Biochemist: The target is a dipeptidylpeptidase IV N-terminal domain-containing protein from candidate division KSB1 bacterium 4572_119.

Target sequence: MDPDGSNQRQLTFTPDWQEGGSFFMPDNESIIFRAWKKEVEGQRGMPMTIFTIKDDGTGLKQITHDEGTNWAPFPAPDGKHFVFVKVLPPHNFEIFLMNLETGEQRQLTFNKAFDGFPVISPDGQTLVFASSRDAAPGERSLTLYLMDVSSLNLAAK

Starting minibinder: SIRVLTKTIIKPIADLDDIEYEFDDEIIEFKQEVLRLLEGGKRIRSAKVTFEELDDDDDDDLVPVRATLRIVYEDD

All structures and binding effects here are computed, and none has been tested by experiment.

The first candidate puts glycine in place of the binder's Ser1 and Lys31, and arginine in place of Lys48. What happens?

Structural biologist: It is a better predicted binder and becomes the template. On the binder's strand, Arg48 keeps the salt bridge to target Glu139 and adds hydrogen bonds to Ser141 and Thr143. On the helix, Gly31 gives up lysine's contacts with target Phe117 and Val119, but binder Ile28 now reaches both, perhaps using the freed space. Position 1 makes no lasting contact. No swap can be credited alone.

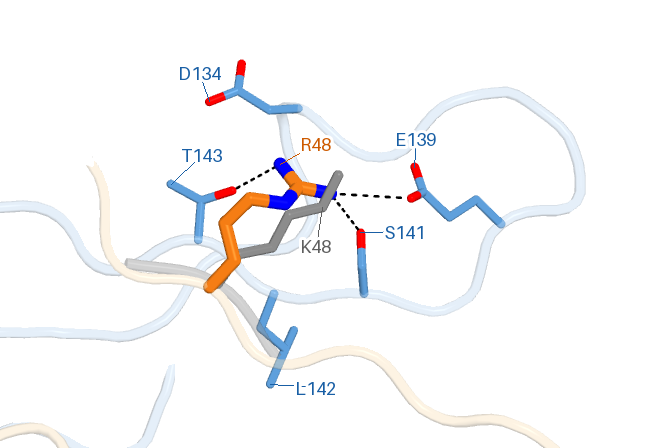
Arginine in place of Lys48, near target Glu139, Ser141 and Thr143, with the old side chain gray, the new one orange and target residues blue. Throughout, dashed lines are the polar contacts of just the one model drawn; the discussion ignores those that don't recur across predictions.

Biochemist: What about valine in place of Ile28 and isoleucine in place of Val34?

Structural biologist: It scores level with the template, which stays. Val28 keeps target Phe117 and trades Val119 for Phe23, while Ile34 only grazes target Leu144 and Leu146. These small hydrophobic changes seem tolerated.

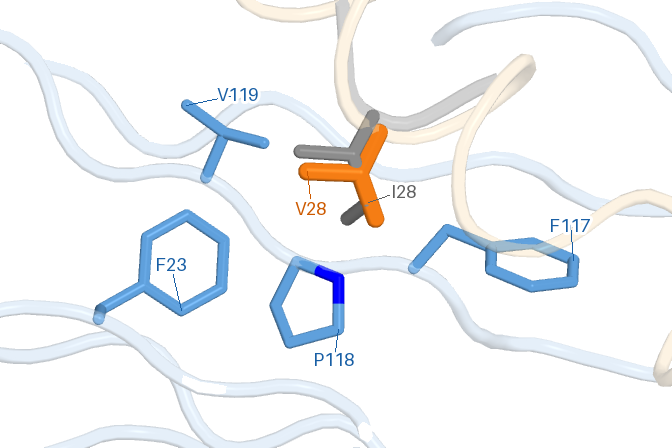
Valine in place of Ile28, near target Phe23, Phe117 and Val119.

Biochemist: And asparagine in place of Leu35, with arginine in place of Leu38?

Structural biologist: No change is expected, so neither is kept. Asn35 retains target Ser121 but loses Val119, Thr126 and Val128. Arg38 still lies against target Leu146 and adds a hydrogen bond to Thr126, which may compensate.

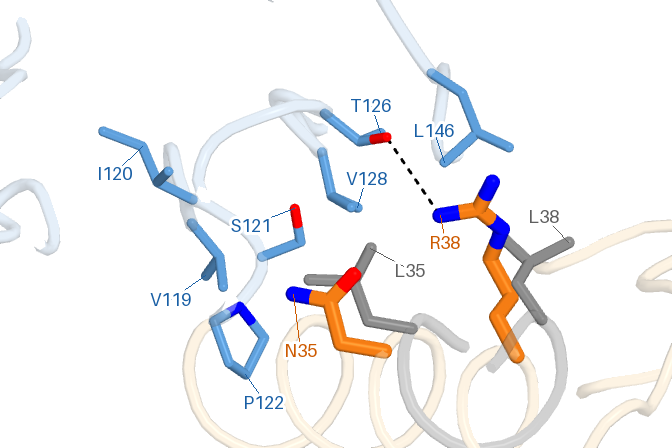
Asparagine in place of Leu35 and arginine in place of Leu38, near target Val119, Ser121, Thr126 and Leu146.

Biochemist: On the strand, how about valine in place of Thr50 and tryptophan in place of Phe51?

Structural biologist: The pair is predicted to stabilize the complex, and both enter the template. Trp51 preserves the backbone hydrogen bond to target Arg140 and rests against Arg140 and Leu142, as phenylalanine did. Val50 has less contact with target Ser141 than threonine had. The larger ring or valine's preference for strands could help, but the contacts don't settle it.

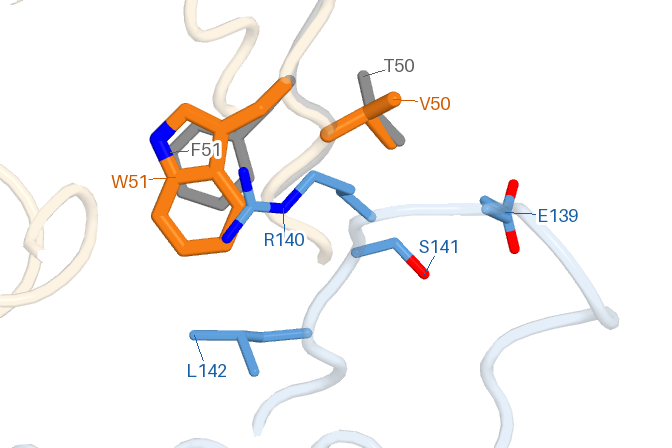
Valine in place of Thr50 and tryptophan in place of Phe51, near target Arg140, Ser141 and Leu142.

Biochemist: Take glutamine in place of Leu16, arginine in place of Phe30 and glycine in place of Arg48.

Structural biologist: The prediction is unchanged, as is the template. Gln16 keeps the loop's backbone hydrogen bond to target Arg140, Arg30 loosens contact with Leu144, and Gly48 loses the Glu139 salt bridge. Binder Glu20 regains a salt bridge to target Arg140, possibly offsetting that.

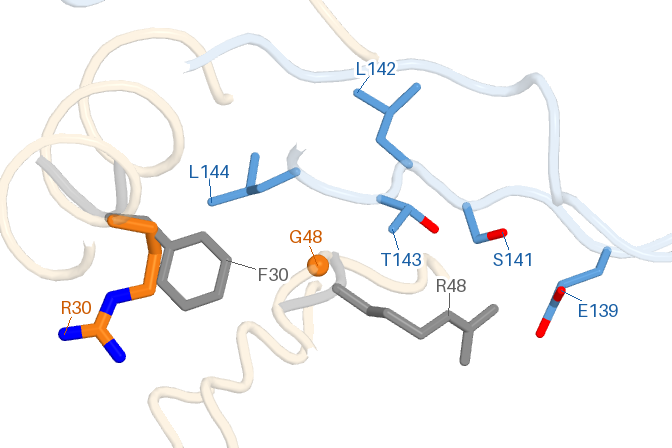
Glycine in place of Arg48 and arginine in place of Phe30, near target Glu139, Thr143 and Leu144.

Biochemist: What does glutamate in place of Gln32 do, alongside serine in place of Ala47?

Structural biologist: The combination is expected to hurt and is dropped. Glu32 keeps target Val119 and adds Phe74, and Ser47 keeps alanine's backbone pairing and contact with Leu144. Neither loses a contact, so the cost may come from putting a charge and a hydroxyl against hydrophobic side chains.

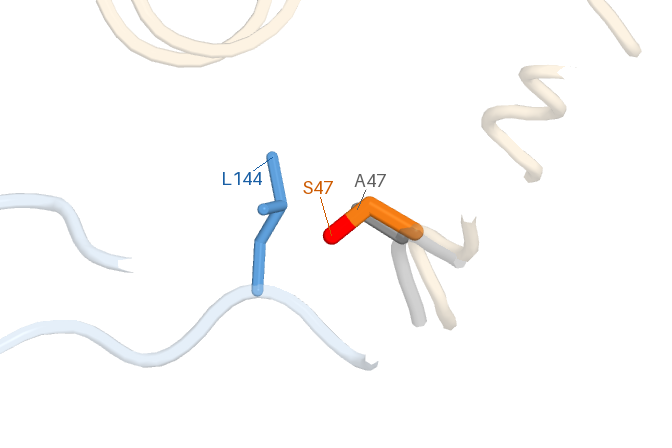
Serine in place of Ala47, beside target Leu144.

Biochemist: Suppose we have phenylalanine in place of Tyr21, isoleucine in place of Leu35 and glutamine in place of Arg48.

Structural biologist: That ties with the template and is not adopted. Phe21 stays against target Trp71, exchanging Met48 for Phe93, and Ile35 keeps most of leucine's contacts. Gln48 touches only target Thr143, again suggesting that the Glu139 salt bridge is dispensable.

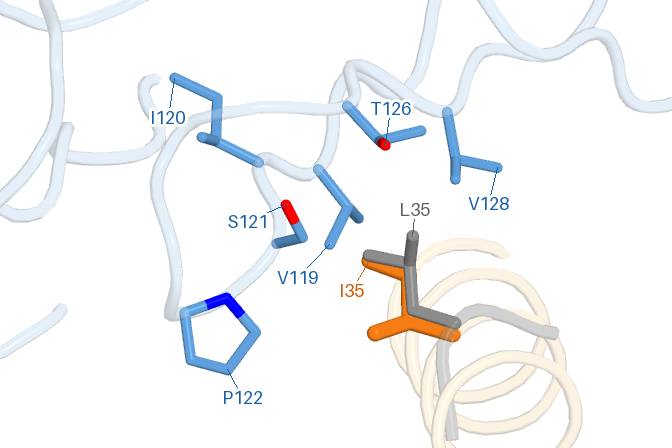
Isoleucine in place of Leu35, near target Val119, Ser121 and Val128.

Biochemist: How does the helix take alanine in place of Ile28, lysine in place of Phe30 and glutamine in place of Leu38?

Structural biologist: This is a far poorer predicted binder, so the template stands. Ile28 filled a hydrophobic patch of target Phe23, Phe74, Phe117 and Val119, which alanine hardly reaches. Lys30 and Gln38 also slacken against target Leu144 and Leu146. Since candidates with arginine at 30 or 38 held level, I suspect position 28 most.

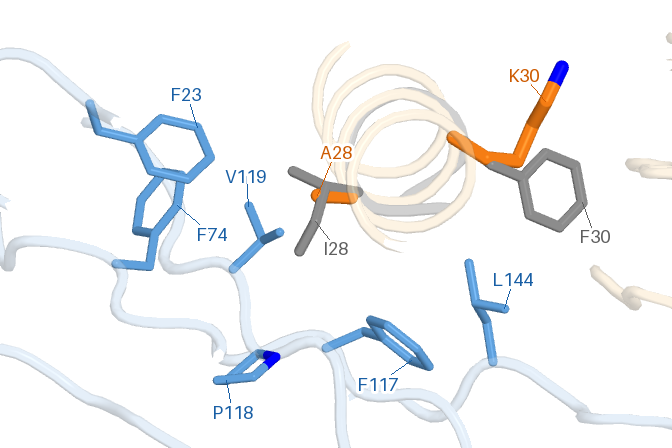
Alanine in place of Ile28 and lysine in place of Phe30, near target Phe23, Phe117, Val119 and Leu144.

Biochemist: What about phenylalanine in place of Gly31, with isoleucine in place of Val49?

Structural biologist: They are predicted to destabilize the complex severely and are discarded. Phe31 reaches target Phe117, Val119, Val128, Phe129 and Ala130, and Ile49 keeps its backbone pairing with Leu142 while adding side-chain contact. But binder Ile28 loses target Phe117 and Val119, and binder Phe30 loses Leu144. The ring probably props the helix away from the surface.

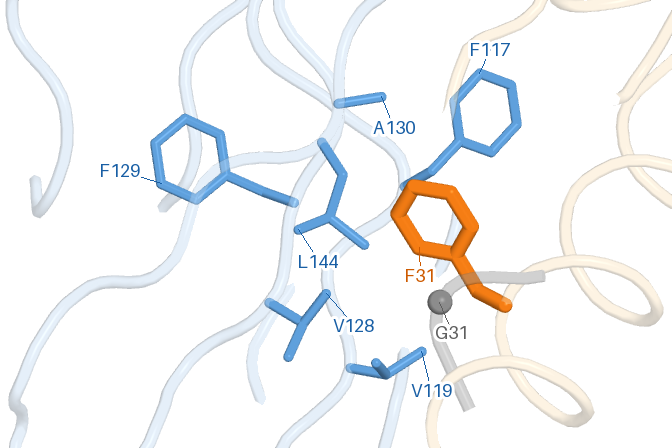
Phenylalanine in place of Gly31, near target Phe117, Val119, Val128 and Ala130.

Biochemist: And alanine in place of Ile27, plus glutamine in place of Val50?

Structural biologist: The candidate scores below the template and is set aside. Ala27 still touches target Phe117, and Gln50 meets Ser141 more closely than valine did, so the contacts offer little explanation. Alanine may simply bury less of the aromatic ring.

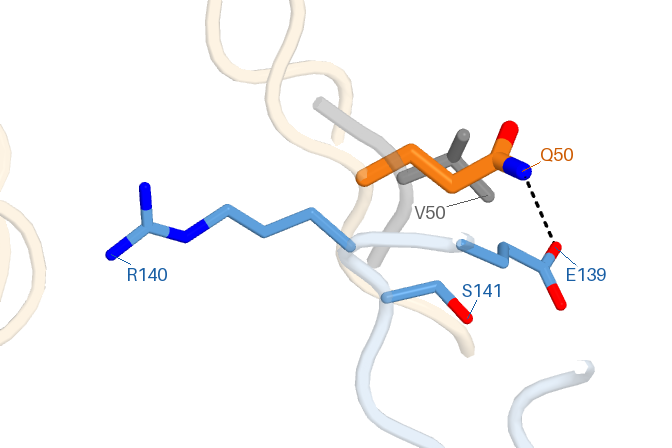
Glutamine in place of Val50, near target Glu139, Arg140 and Ser141.

Biochemist: Consider aspartate in place of Glu20, lysine in place of Asp24 and histidine in place of Ile28.

Structural biologist: Together they are expected to hurt, and none is kept. Each still touches target Phe117, but Asp20 loses Phe114 and His28 loses the rest of isoleucine's hydrophobic patch. Lys24 gives up the salt bridge to target Arg34 and could repel it. Any of these might contribute.

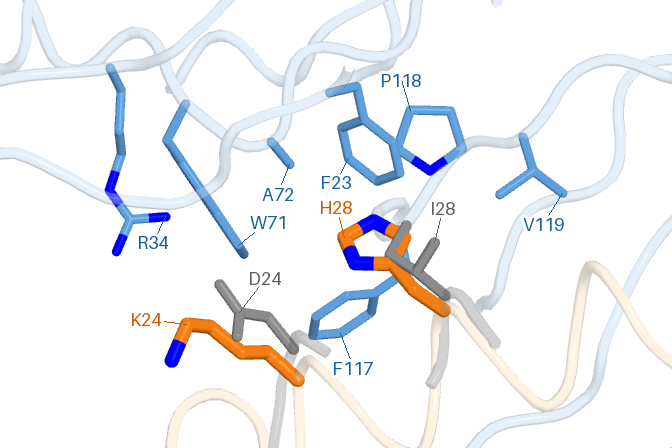
Histidine in place of Ile28 and lysine in place of Asp24, near target Phe23, Arg34, Phe117 and Val119.

Biochemist: What comes of glutamate in place of Gln32, arginine in place of Ala47 and proline in place of Trp51?

Structural biologist: It scores far below the template and is rejected. The binder cannot be placed reliably, so its new contacts are unknown. Ala47 and Trp51 paired with the backbone of target Leu144 and Arg140. Proline lacks an amide hydrogen and distorts strands, making it a plausible cause, though the other swaps may share the blame.

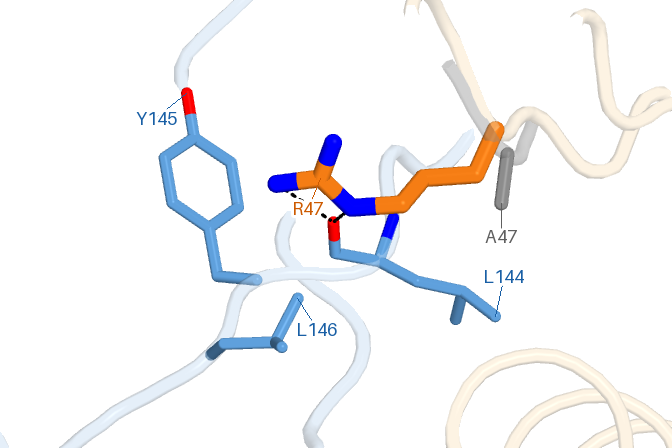
Arginine in place of Ala47, near target Leu144, Tyr145 and Leu146.

Biochemist: How about isoleucine in place of Gln32 and asparagine in place of Arg48?

Structural biologist: They are expected neither to help nor to hurt, so the template stays. Ile32 keeps target Val119 and adds Phe74, a suitable setting for a hydrophobic side chain. Asn48 loses the Glu139 salt bridge but forms a hydrogen bond to target Thr143.

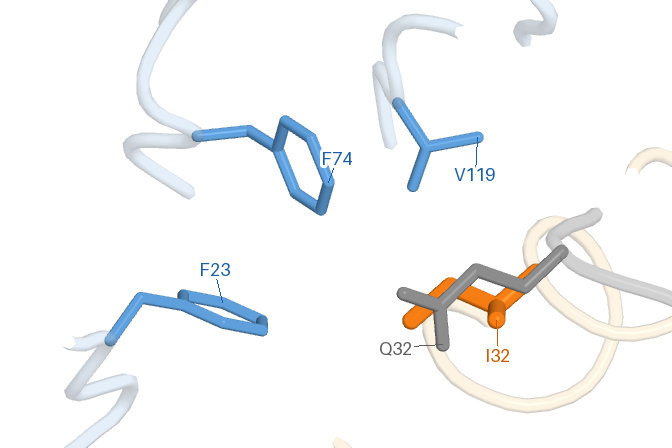
Isoleucine in place of Gln32, near target Phe23, Phe74 and Val119.

Biochemist: What happens with tyrosine in place of Glu20 and leucine in place of Phe30?

Structural biologist: The result is a better predicted binder and the new template. Tyr20 keeps target Phe114 and Phe117 and extends to Leu142, and a ring probably suits these nonpolar neighbors better than a carboxylate. Leu30 holds the contact with target Leu144, while the binder's strand gains contacts with Ser141 and Leu142. Tyrosine is the likelier contributor, but it is never tried alone.

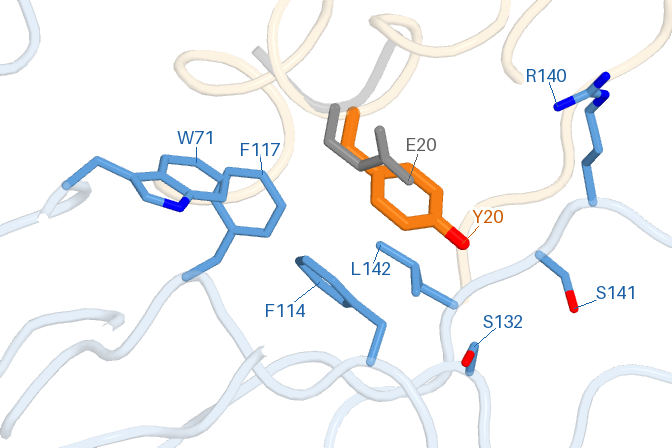
Tyrosine in place of Glu20, near target Phe114, Phe117 and Leu142.

Biochemist: Now take valine in place of Leu16, and serine in place of both Asp24 and Leu35.

Structural biologist: It scores about the same as the template and is not retained. Val16 makes a backbone hydrogen bond to target Arg140, which leucine now only brushes. Ser24 keeps target Phe117 without the Arg34 salt bridge, and Ser35 sheds most of leucine's packing. Both losses seem affordable, at least in this combination.

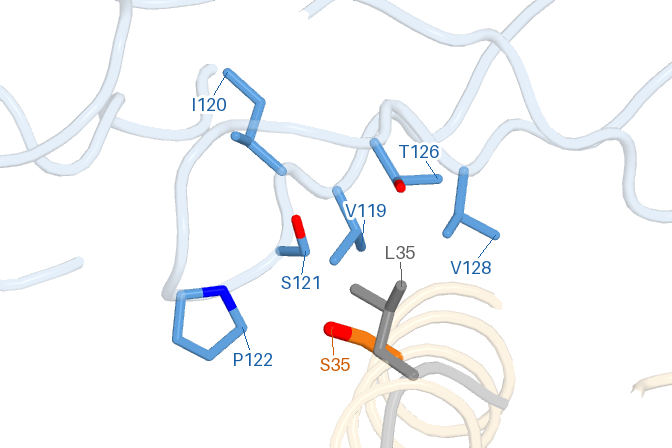
Serine in place of Leu35, near target Val119, Ser121 and Pro122.

Biochemist: And phenylalanine in place of Leu16, with valine in place of Leu35?

Structural biologist: Predicted binding holds steady, leaving the template as it is. Phe16 lies against target Arg140 and bonds to it through the backbone, while Val35 keeps only Ser121. Position 35 again appears forgiving.

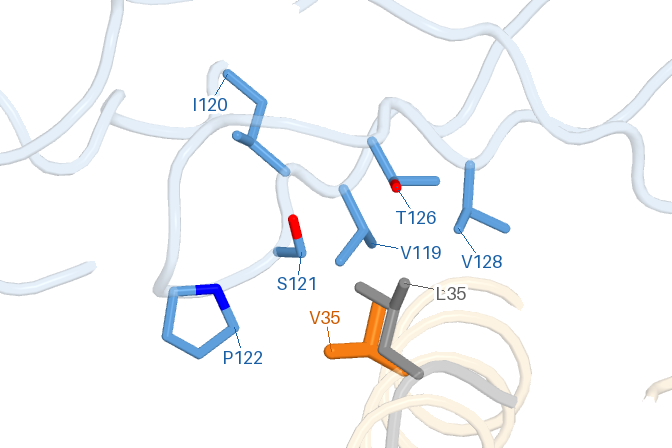
Valine in place of Leu35, near target Val119, Ser121 and Val128.

Biochemist: What about arginine in place of Leu16, tyrosine in place of Ile27 and leucine in place of Val50?

Structural biologist: These are predicted to destabilize the complex greatly and are dropped. Arg16 brings a positive charge close to target Arg140, and Leu50 shifts from Ser141 to Glu139. Tyr27 keeps target Phe117 and reaches Leu142, which binder Tyr20 and Val49 both lose. Repulsion and crowding could each be responsible.

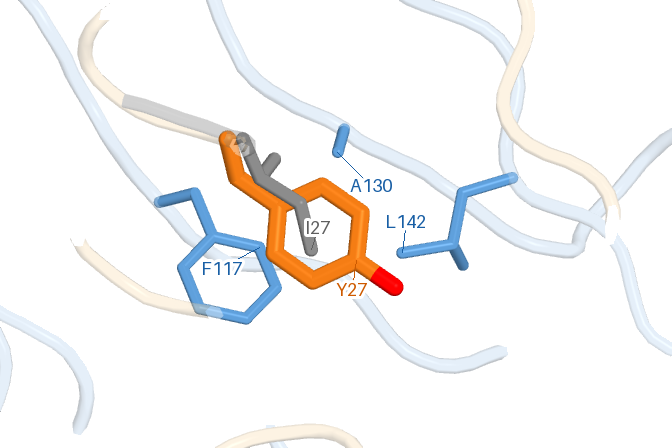
Tyrosine in place of Ile27, near target Phe117, Ala130 and Leu142.

Biochemist: Which design comes out best, and what does this target want?

Structural biologist: The template carrying Gly1, Tyr20, Leu30, Gly31, Arg48, Val50 and Trp51. It is a far better predicted binder than the start, with a confidently modeled interface.

Final sequence: GIRVLTKTIIKPIADLDDIYYEFDDEIIELGQEVLRLLEGGKRIRSARVVWEELDDDDDDDLVPVRATLRIVYEDD

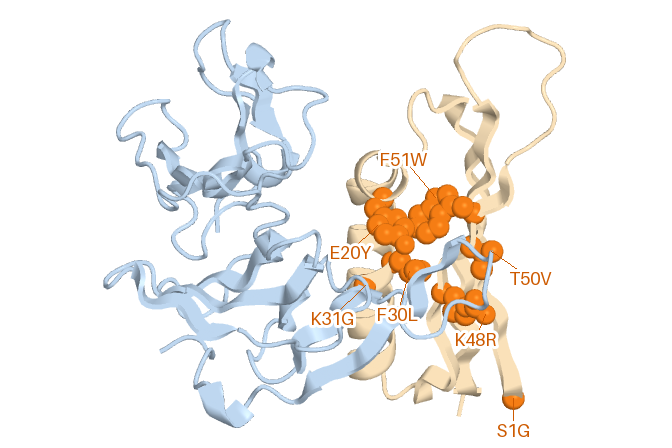
The whole final complex, with the target pale blue, the binder pale orange and side chains that differ from the start as orange spheres.

The predictions favor a strand and a helix working together. Binder positions 47, 49 and 51 pair with the backbone of target Leu144, Leu142 and Arg140, with alanine at 47, valine at 49 and an aromatic ring at 51. On the binder's helix, they favor aromatic residues at 20, against target Phe114, Phe117 and Leu142, and at 21, against Trp71. Medium-sized hydrophobic side chains suit 27 and 28 around target Phe117, leucine suits 30 against Leu144, and glycine at 31 seems to let the helix sit close.

Binder positions 35 and 48 accept varied side chains, and the salt bridges from 24 and 48 appear optional. Though these lessons come from combined swaps, the predictions argue against bulk at 27 or 31, alanine at 27 or 28, glutamate at 32, proline in the pairing strand, and positive charges facing target Arg34 or Arg140.